The target was a TraR/DksA family transcriptional regulator from Gammaproteobacteria, or possibly one domain of it: MVDRLDKLLTLKEELSARIAKINTELHNRRTSGKFSEQVVDRQNDDVLLNLKSEAEQELEQINHALTKIENSVYGICEKCHGKISSERLDAIPFAANCRNCFE

The starting binder was an 80-residue helical miniprotein: SSLEELIAQFSSPEERAILRFLAKAAKNGDAKKAKKKIKKMLSGEEKAQLAKKLEKYQQFAGEDEGSALIKKMLEILLAD

Co-folded model of the target and the binder:
């Protein structure tokens, strides 16, 4: 359990840094390449905006998993209340559902 | 970061975490261990859905370094 808590906290830090990097990259792309790349820049801006939005959603899942640790229900599937495999939690520390309840 | 940009366009948070696992395994040559873990980690339906997204992404990304990595990720994901 402590190992899982430490991993979640590490991922939280890494994800926050990724959001900051995305903001920097989005700003740089809007201020560079004025020659003829406006259409391409808008398409790339949309990708970065989607990446930022999904990173923020992932952070919400991590905070939810941290709350589950506080409530002693970490690793319990929210749909069937069965155990989530250790292999799944190794890859997806914030997993809320087991593989059989995949959405 | 370019891999993350493209993957984020086509995946949920859980799918991104699985894809990062696959990418790490493909880069580090841990394919045998990753194949064993994938069987315990994912259902066949999850594998099929992820494979469709990776193949679609590979089609959009064209022929570059990212495309070669995705080919290795697919090999690990779909190994029997």

The site had two parts. One was a largely polar helical surface bearing target Leu51, Glu54, Gln57, Glu58 and Gln61. The other ran from target Ser85 to Phe102 and mixed nonpolar Ala91, Ile92, Phe94 and Phe102 with charged Glu87, Arg88 and Arg99. The binder's second helix spanned both parts, while its third and fourth helices met the latter.

All structures and binding outcomes described here were computed, and none was measured. Each mutant was made from the best binder so far, called the working design, and compared with it.

## Mutant 1

With serine 1 to methionine, isoleucine 18 to asparagine and glutamate 46 to leucine, predicted recognition of the target was far poorer. No reliable complex emerged. Binder Ile18 had packed against target Ile92, and binder Glu46 had paired with target Arg88 and touched Phe102; position 1 had no steady contact. Making a nonpolar contact polar and removing a salt bridge could each have contributed.

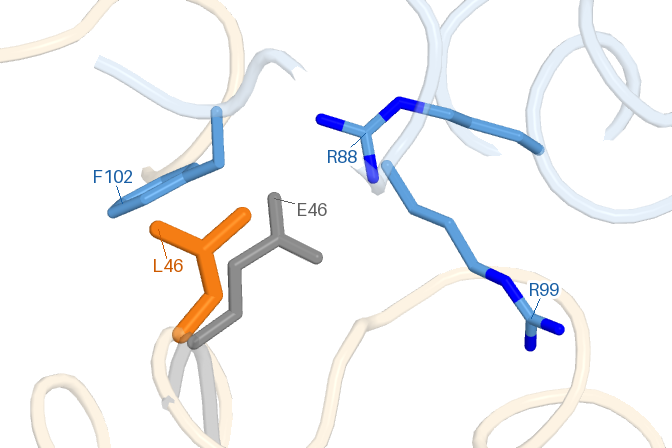
Glutamate 46 to leucine, overlaid on the earlier pose near target Arg88, Arg99 and Phe102, with the old side chain gray, the new one orange and target residues blue. Dashes in these pictures mark polar contacts in a single prediction; the discussion ignores those that don't recur across predictions.

## Mutant 2

The computed binding call for leucine 3 to isoleucine, arginine 20 to lysine and alanine 25 to glycine was a loss. The binder's position became uncertain. Only Arg20 had made steady contact, bridging to target Glu58 while lying near the like-charged Arg18. Lysine keeps the charge but offers fewer hydrogen bonds, and glycine may have weakened the second helix.

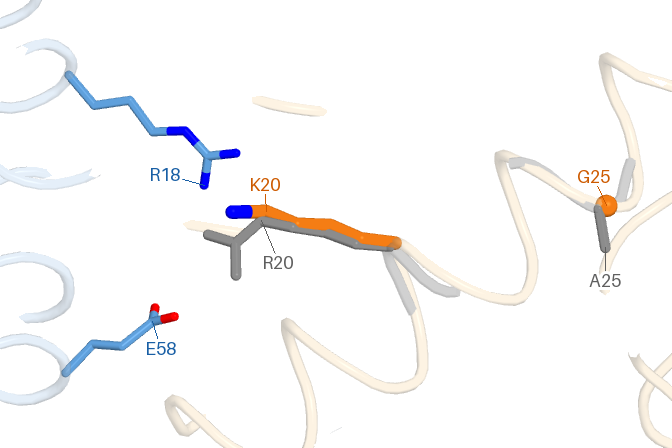
Arginine 20 to lysine and alanine 25 to glycine, overlaid on the earlier pose near target Arg18 and Glu58.

## Mutant 3

Changing leucine 42 to alanine made the binder's predicted hold much looser, with no dependable placement on the target. This loop residue had only grazed target Arg88 and Arg99, so its contacts did not explain a loss of this size.

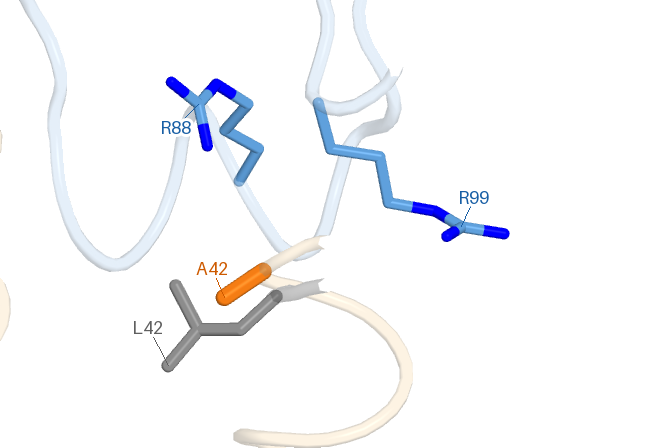
Leucine 42 to alanine beside target Arg88 and Arg99.

## Mutant 4

The modelled effect of alanine 17 to serine on binding was negative. Binder Ala17 had rested on target Ile92, whereas the mutant had no well-defined binding mode. Serine probably suited this spot poorly because its hydroxyl would face a hydrocarbon side chain that cannot hydrogen-bond.

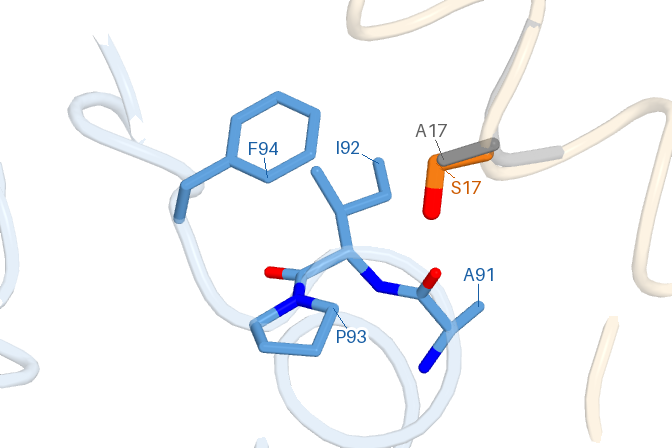
Alanine 17 to serine, overlaid on the earlier pose near target Ala91, Ile92, Pro93 and Phe94.

## Mutant 5

In the lysine 39 to phenylalanine mutant, predicted recognition was much poorer, and the complex could not be modelled with confidence. Binder Lys39 had hydrogen-bonded to target Arg99 through its backbone. Phenylalanine has the same backbone groups, so any effect on that bond was presumably indirect, perhaps through the ring disturbing the third helix.

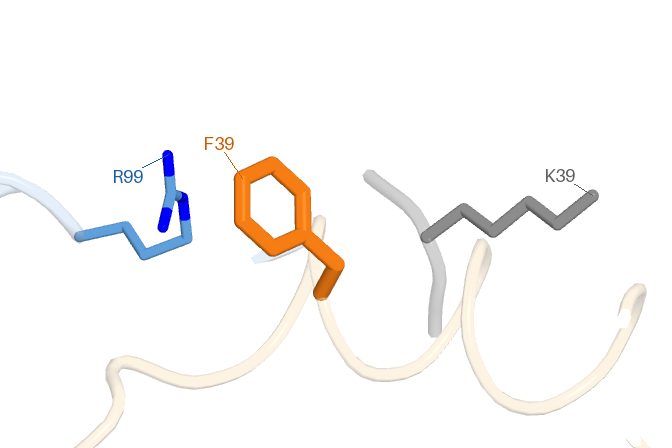
Lysine 39 to phenylalanine beside target Arg99.

## Mutant 6

For alanine 8 to valine, arginine 20 to tyrosine and glutamate 46 to asparagine, the predicted call was a loss. No trustworthy arrangement was found. Binder Ala8 had only brushed target Leu51 and Glu54, but the other mutations removed the charges paired with target Glu58 and Arg88, a likelier explanation.

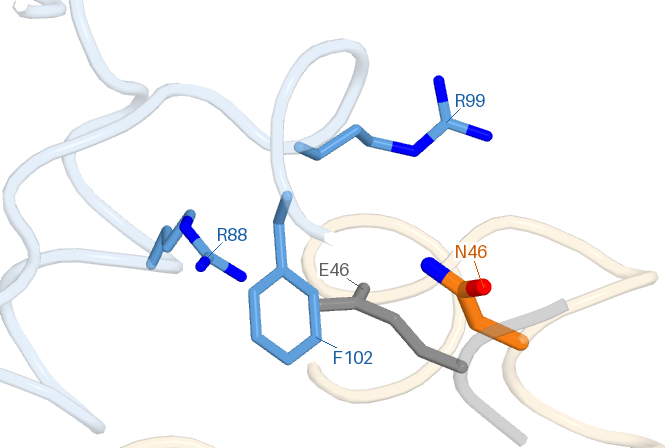
Glutamate 46 to asparagine near target Arg88, Arg99 and Phe102.

## Mutant 7

Alanine 8 to arginine, proline 13 to phenylalanine and glutamate 15 to isoleucine greatly loosened the modelled hold. The binder was left without a clear position. Its Ala8 and Glu15 had made only marginal contacts, but Pro13 had fitted against target Gln57, Glu58 and Phe94. A much larger ring may have crowded that spot, although it was not tested alone.

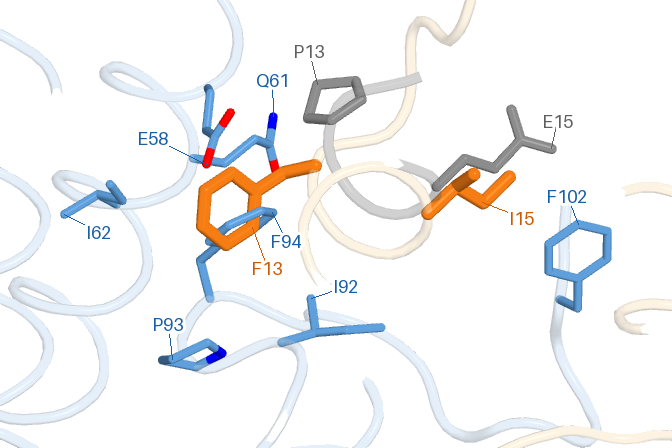
Proline 13 to phenylalanine and glutamate 15 to isoleucine, overlaid on the earlier pose near target Glu58, Phe94 and Phe102.

## Mutant 8

The predicted effect of glutamate 4 to aspartate, glutamate 5 to tyrosine and methionine 41 to tyrosine was strongly negative, and no convincing complex formed. Neither glutamate had steadily touched the target. Binder Met41 had packed against target Glu87, Arg88 and Ala91, with a backbone hydrogen bond to Arg88, and a rigid aromatic ring may have fitted there badly.

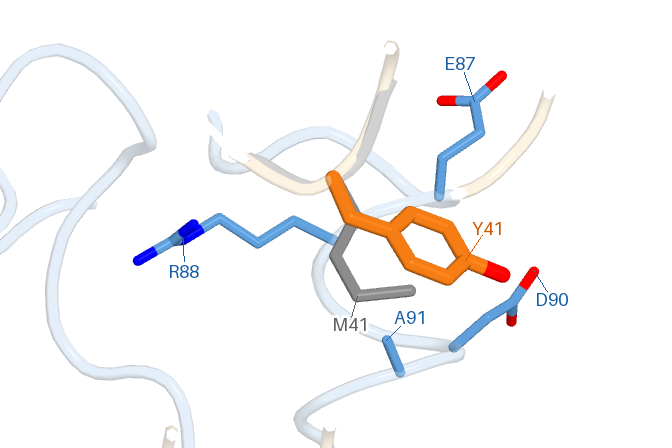
Methionine 41 to tyrosine among target Glu87, Arg88, Asp90 and Ala91.

## Mutant 9

With serine 1 to lysine, lysine 40 to tyrosine and glutamate 46 to tryptophan, computed recognition was poorer. The binding mode was unresolved. Binder Lys40 had formed a salt bridge with target Glu87 and backbone hydrogen bonds to Ser85 and Arg99. Aromatic replacements could preserve neither its charge pair nor that of binder Glu46 with target Arg88, which plausibly accounted for the decline.

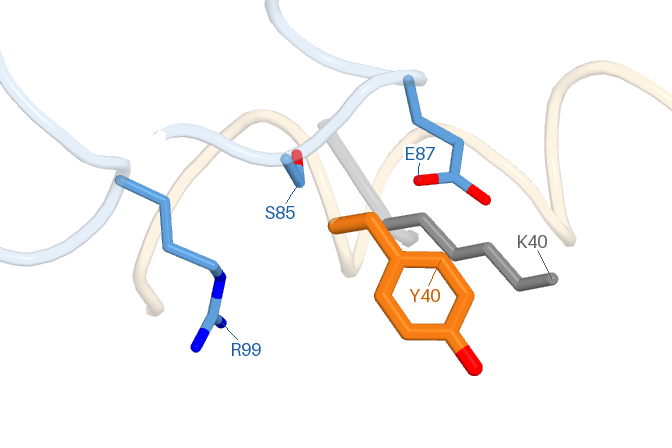
Lysine 40 to tyrosine near target Ser85, Glu87 and Arg99.

## Mutant 10

The predicted call for alanine 8 to valine, glutamine 9 to leucine and arginine 16 to glutamate was a large loss, with no credible placement. Binder positions 8 and 9 had been peripheral. Arg16, however, had formed salt bridges with target Glu54 and Glu58 and a hydrogen bond to the Glu54 backbone. Reversing its charge probably replaced attraction with repulsion.

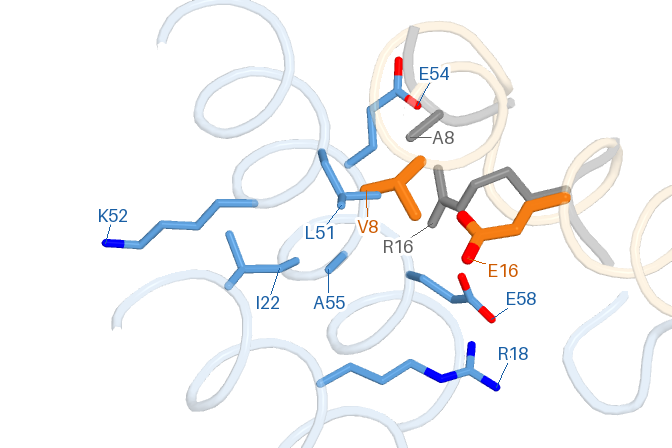
Arginine 16 to glutamate and alanine 8 to valine, overlaid on the earlier pose near target Leu51, Glu54 and Glu58.

## Mutant 11

After arginine 16 to lysine, methionine 41 to glutamate and glutamate 46 to valine, the predicted hold was far looser. The complex was again poorly defined. Lysine retained the charge facing target Glu54 and Glu58, but the other mutations put an acid where methionine had packed against target Glu87 and removed a partner of Arg88. Either might have been costly.

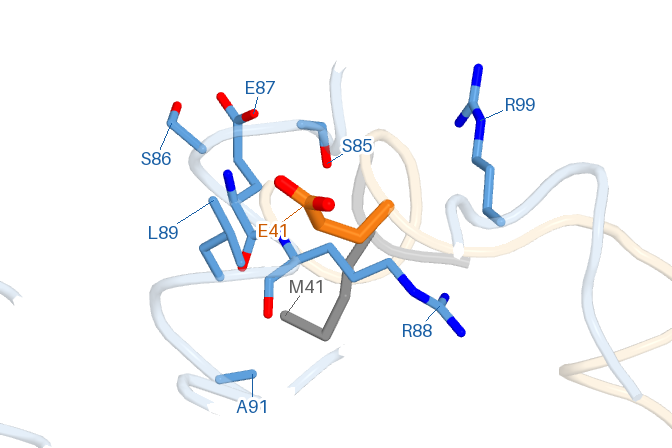
Methionine 41 to glutamate, overlaid on the earlier pose near target Glu87, Arg88 and Ala91.

## Mutant 12

The computed effect of serine 43 to glycine on binding was positive, and this mutant became the working design. Both residues only skimmed target Arg99, so no new contact at this position explained the gain. Glycine allows backbone angles that other residues resist, and it may have eased the loop between the third and fourth helices.

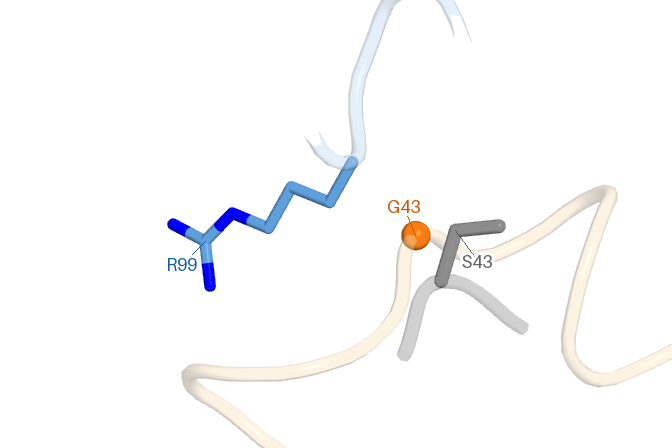
Serine 43 to glycine beside target Arg99.

## Mutant 13

In the alanine 8 to serine mutant, predicted recognition was essentially intact. Serine, like alanine, made only slight contact with target Glu54, and its hydroxyl formed no steady hydrogen bond there. Elsewhere, binder Pro13 lost its packing against target Gln61. The mutation was not retained.

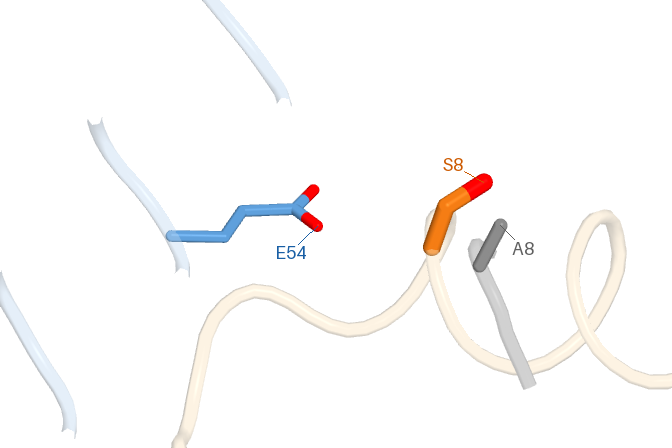
Alanine 8 to serine beside target Glu54.

## Mutant 14

The modelled call for serine 11 to tyrosine, proline 13 to leucine and glutamate 46 to serine was a loss. The binder shifted, and Tyr11 lost serine's light contact with target Gln57. Leu13 kept target Glu58 and Phe94 but not Gln57 or Gln61, while Ser46 gave up the Arg88 salt bridge and only grazed Phe102. Binder Glu14 replaced Gln49 in packing against target Phe102, which apparently did not compensate.

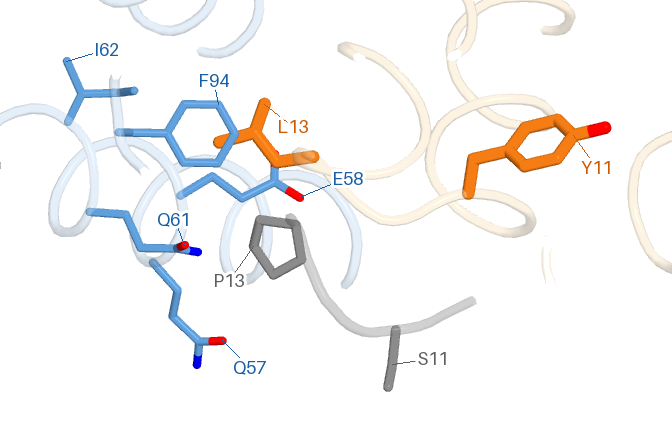
Proline 13 to leucine and serine 11 to tyrosine near target Gln57, Glu58, Gln61 and Phe94.

## Mutant 15

Glutamate 14 to glutamine, leucine 42 to phenylalanine and glutamate 46 to glutamine left the predicted hold much looser and the binder's placement in doubt. Binder Glu14 had packed against target Ile92 and Phe94, and Glu46 had paired with Arg88. Glutamine preserves their shape, which suggested that charge mattered, but the added ring at the lightly contacting position 42 was another possible cause.

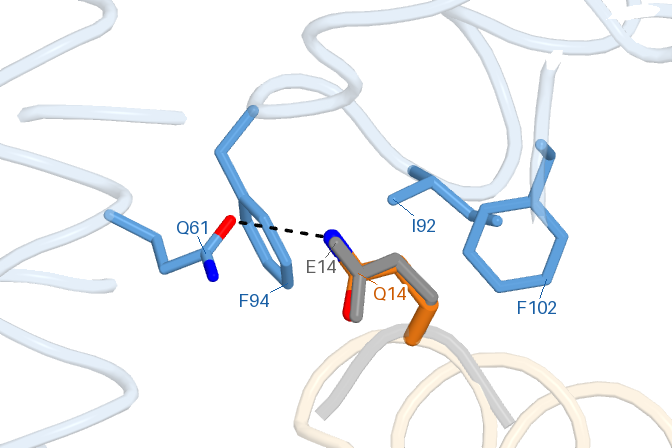
Glutamate 14 to glutamine near target Gln61, Ile92, Phe94 and Phe102.

## Mutant 16

The predicted effect of glutamate 14 to threonine, alanine 17 to glycine and lysine 40 to aspartate was negative. The binder moved, and both Thr14 and Gly17 lost target Ile92, with Thr14 instead touching Leu11 and Phe94. Asp40 kept the backbone bond to target Ser85 but not to Arg99, and set an acid against Glu87. Binder Pro13 also left target Gln57, Glu58 and Gln61. New hydrogen bonds from binder Ser11 and Ser12 to target Arg18 and Glu58 seemingly could not offset the lost packing.

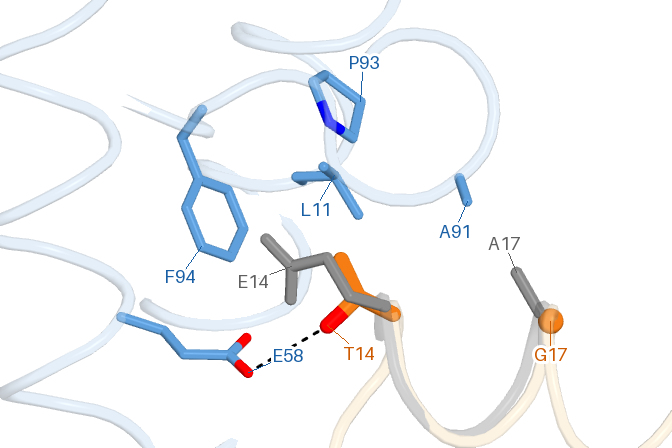
Glutamate 14 to threonine and alanine 17 to glycine near target Leu11, Glu58 and Phe94, with the old binder overlaid on the new pose.

## Mutant 17

With phenylalanine 21 to tryptophan, methionine 41 to isoleucine and leucine 42 to alanine, predicted recognition was better, and all three were carried forward. The larger Trp21 reached target Ala91, which Phe21 had not steadily touched in the working design. Ile41 stopped packing against target Arg88 but kept the backbone bond to it and the packing against Glu87 and Ala91. Binder Ala17 gained target Phe94, while Gln49 lost Phe102.

Improved nonpolar packing was a plausible cause, although no mutation could be credited individually. Ala42 still only grazed target Arg88 and Arg99. It had been strongly unfavorable alone in the starting design, so its effect appeared to depend on the surrounding sequence.

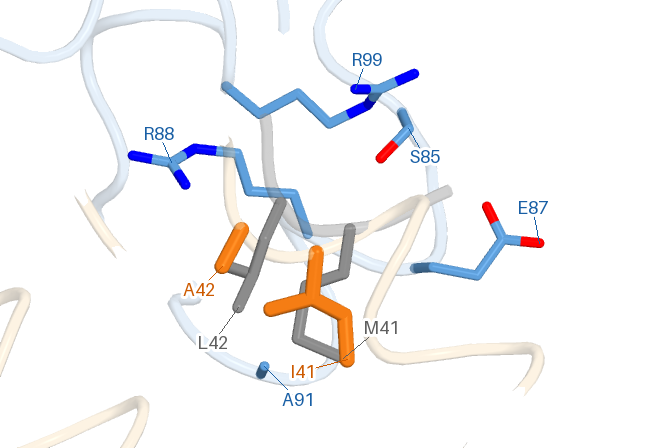
Methionine 41 to isoleucine and leucine 42 to alanine near target Glu87, Arg88, Ala91 and Arg99.

## Mutant 18

The computed call for glutamate 4 to glutamine, alanine 8 to serine and lysine 72 to leucine was a gain, and this mutant became the working design. Binder Ser8 now hydrogen-bonded to target Glu54, while positions 4 and 72 still made no steady contact. Since serine alone had been neutral earlier, the bond probably depended on other changes. Removing the negative charge at binder position 4 may have helped the first helix approach this acidic surface.

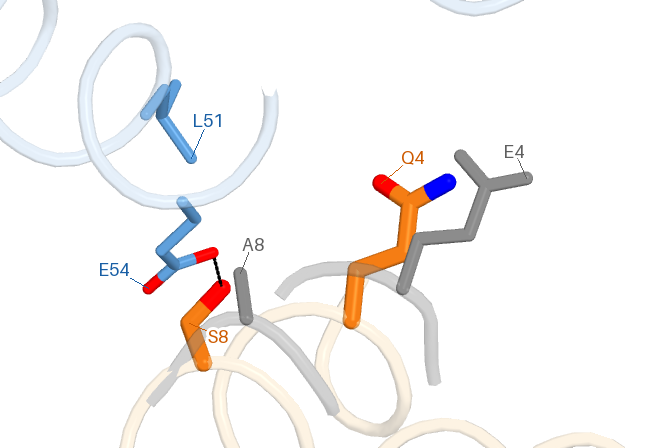
Alanine 8 to serine and glutamate 4 to glutamine near target Leu51 and Glu54.

## Mutant 19

Glutamate 5 to alanine, leucine 19 to valine and lysine 56 to arginine tightened the predicted hold, and all were retained. None of these positions steadily contacted the target before or after. However, binder Gln4 now packed against target Leu51 and hydrogen-bonded to Glu54. The benefit therefore seemed indirect, perhaps from removing another acid on the first helix or from altered packing within the binder.

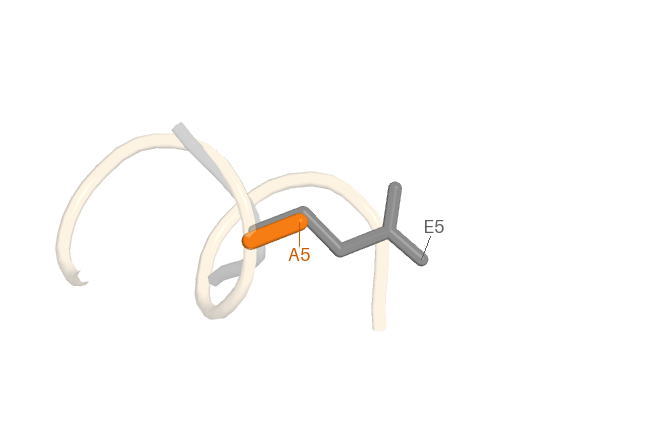
Glutamate 5 to alanine, with no target residue close enough to be drawn.

## Final design

The best design overall was mutant 19, which also carried the mutations from mutants 12, 17 and 18: SSLQALISQFSSPEERAIVRWLAKAAKNGDAKKAKKKIKKIAGGEEKAQLAKKLERYQQFAGEDEGSALIKLMLEILLAD

Its interface was modelled with confidence, and it was predicted to bind far better than the starting design.

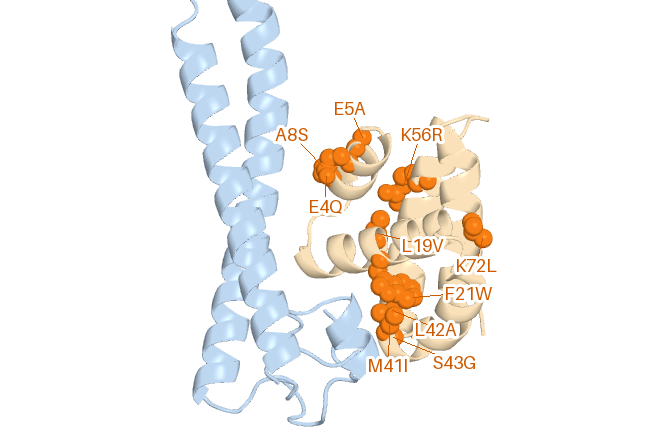
The final complex, with the target pale blue, the binder pale orange and side chains differing from the start shown as orange spheres.

## What the predictions favored

On the target's nonpolar patch, the predictions favored compact binder Pro13 and Ala17 against Phe94, Ala17 and Ile18 against Ile92, and the larger hydrophobic Trp21 and Ile41 against Ala91. Along the acidic helix, they favored neutral hydrogen-bond donors, binder Gln4 and Ser8, facing target Glu54, with positively charged side chains nearby. In the final model, binder Arg16 packed against target Glu54 and hydrogen-bonded to Gln57, while Arg20 paired with Glu58.

At the other end of the site, binder Glu14 and Glu46 paired with target Arg88, and binder Lys40 with target Glu87. The backbone of binder residues 39, 40 and 41 bonded to target Arg99, Ser85 and Arg88, respectively, and glycine was favored in the following loop at position 43. Binder Glu15, Glu46 and Gln49 packed against target Phe102.

The predictions argued against serine or glycine at binder position 17, larger residues at 13, aromatic rings at 39 to 41, and acids at 16, 40 or 41. Every mutant that replaced Glu46 also fared worse. Of these warnings, only serine 17 and phenylalanine 39 were tested alone, so the others remained inferences from combined mutations.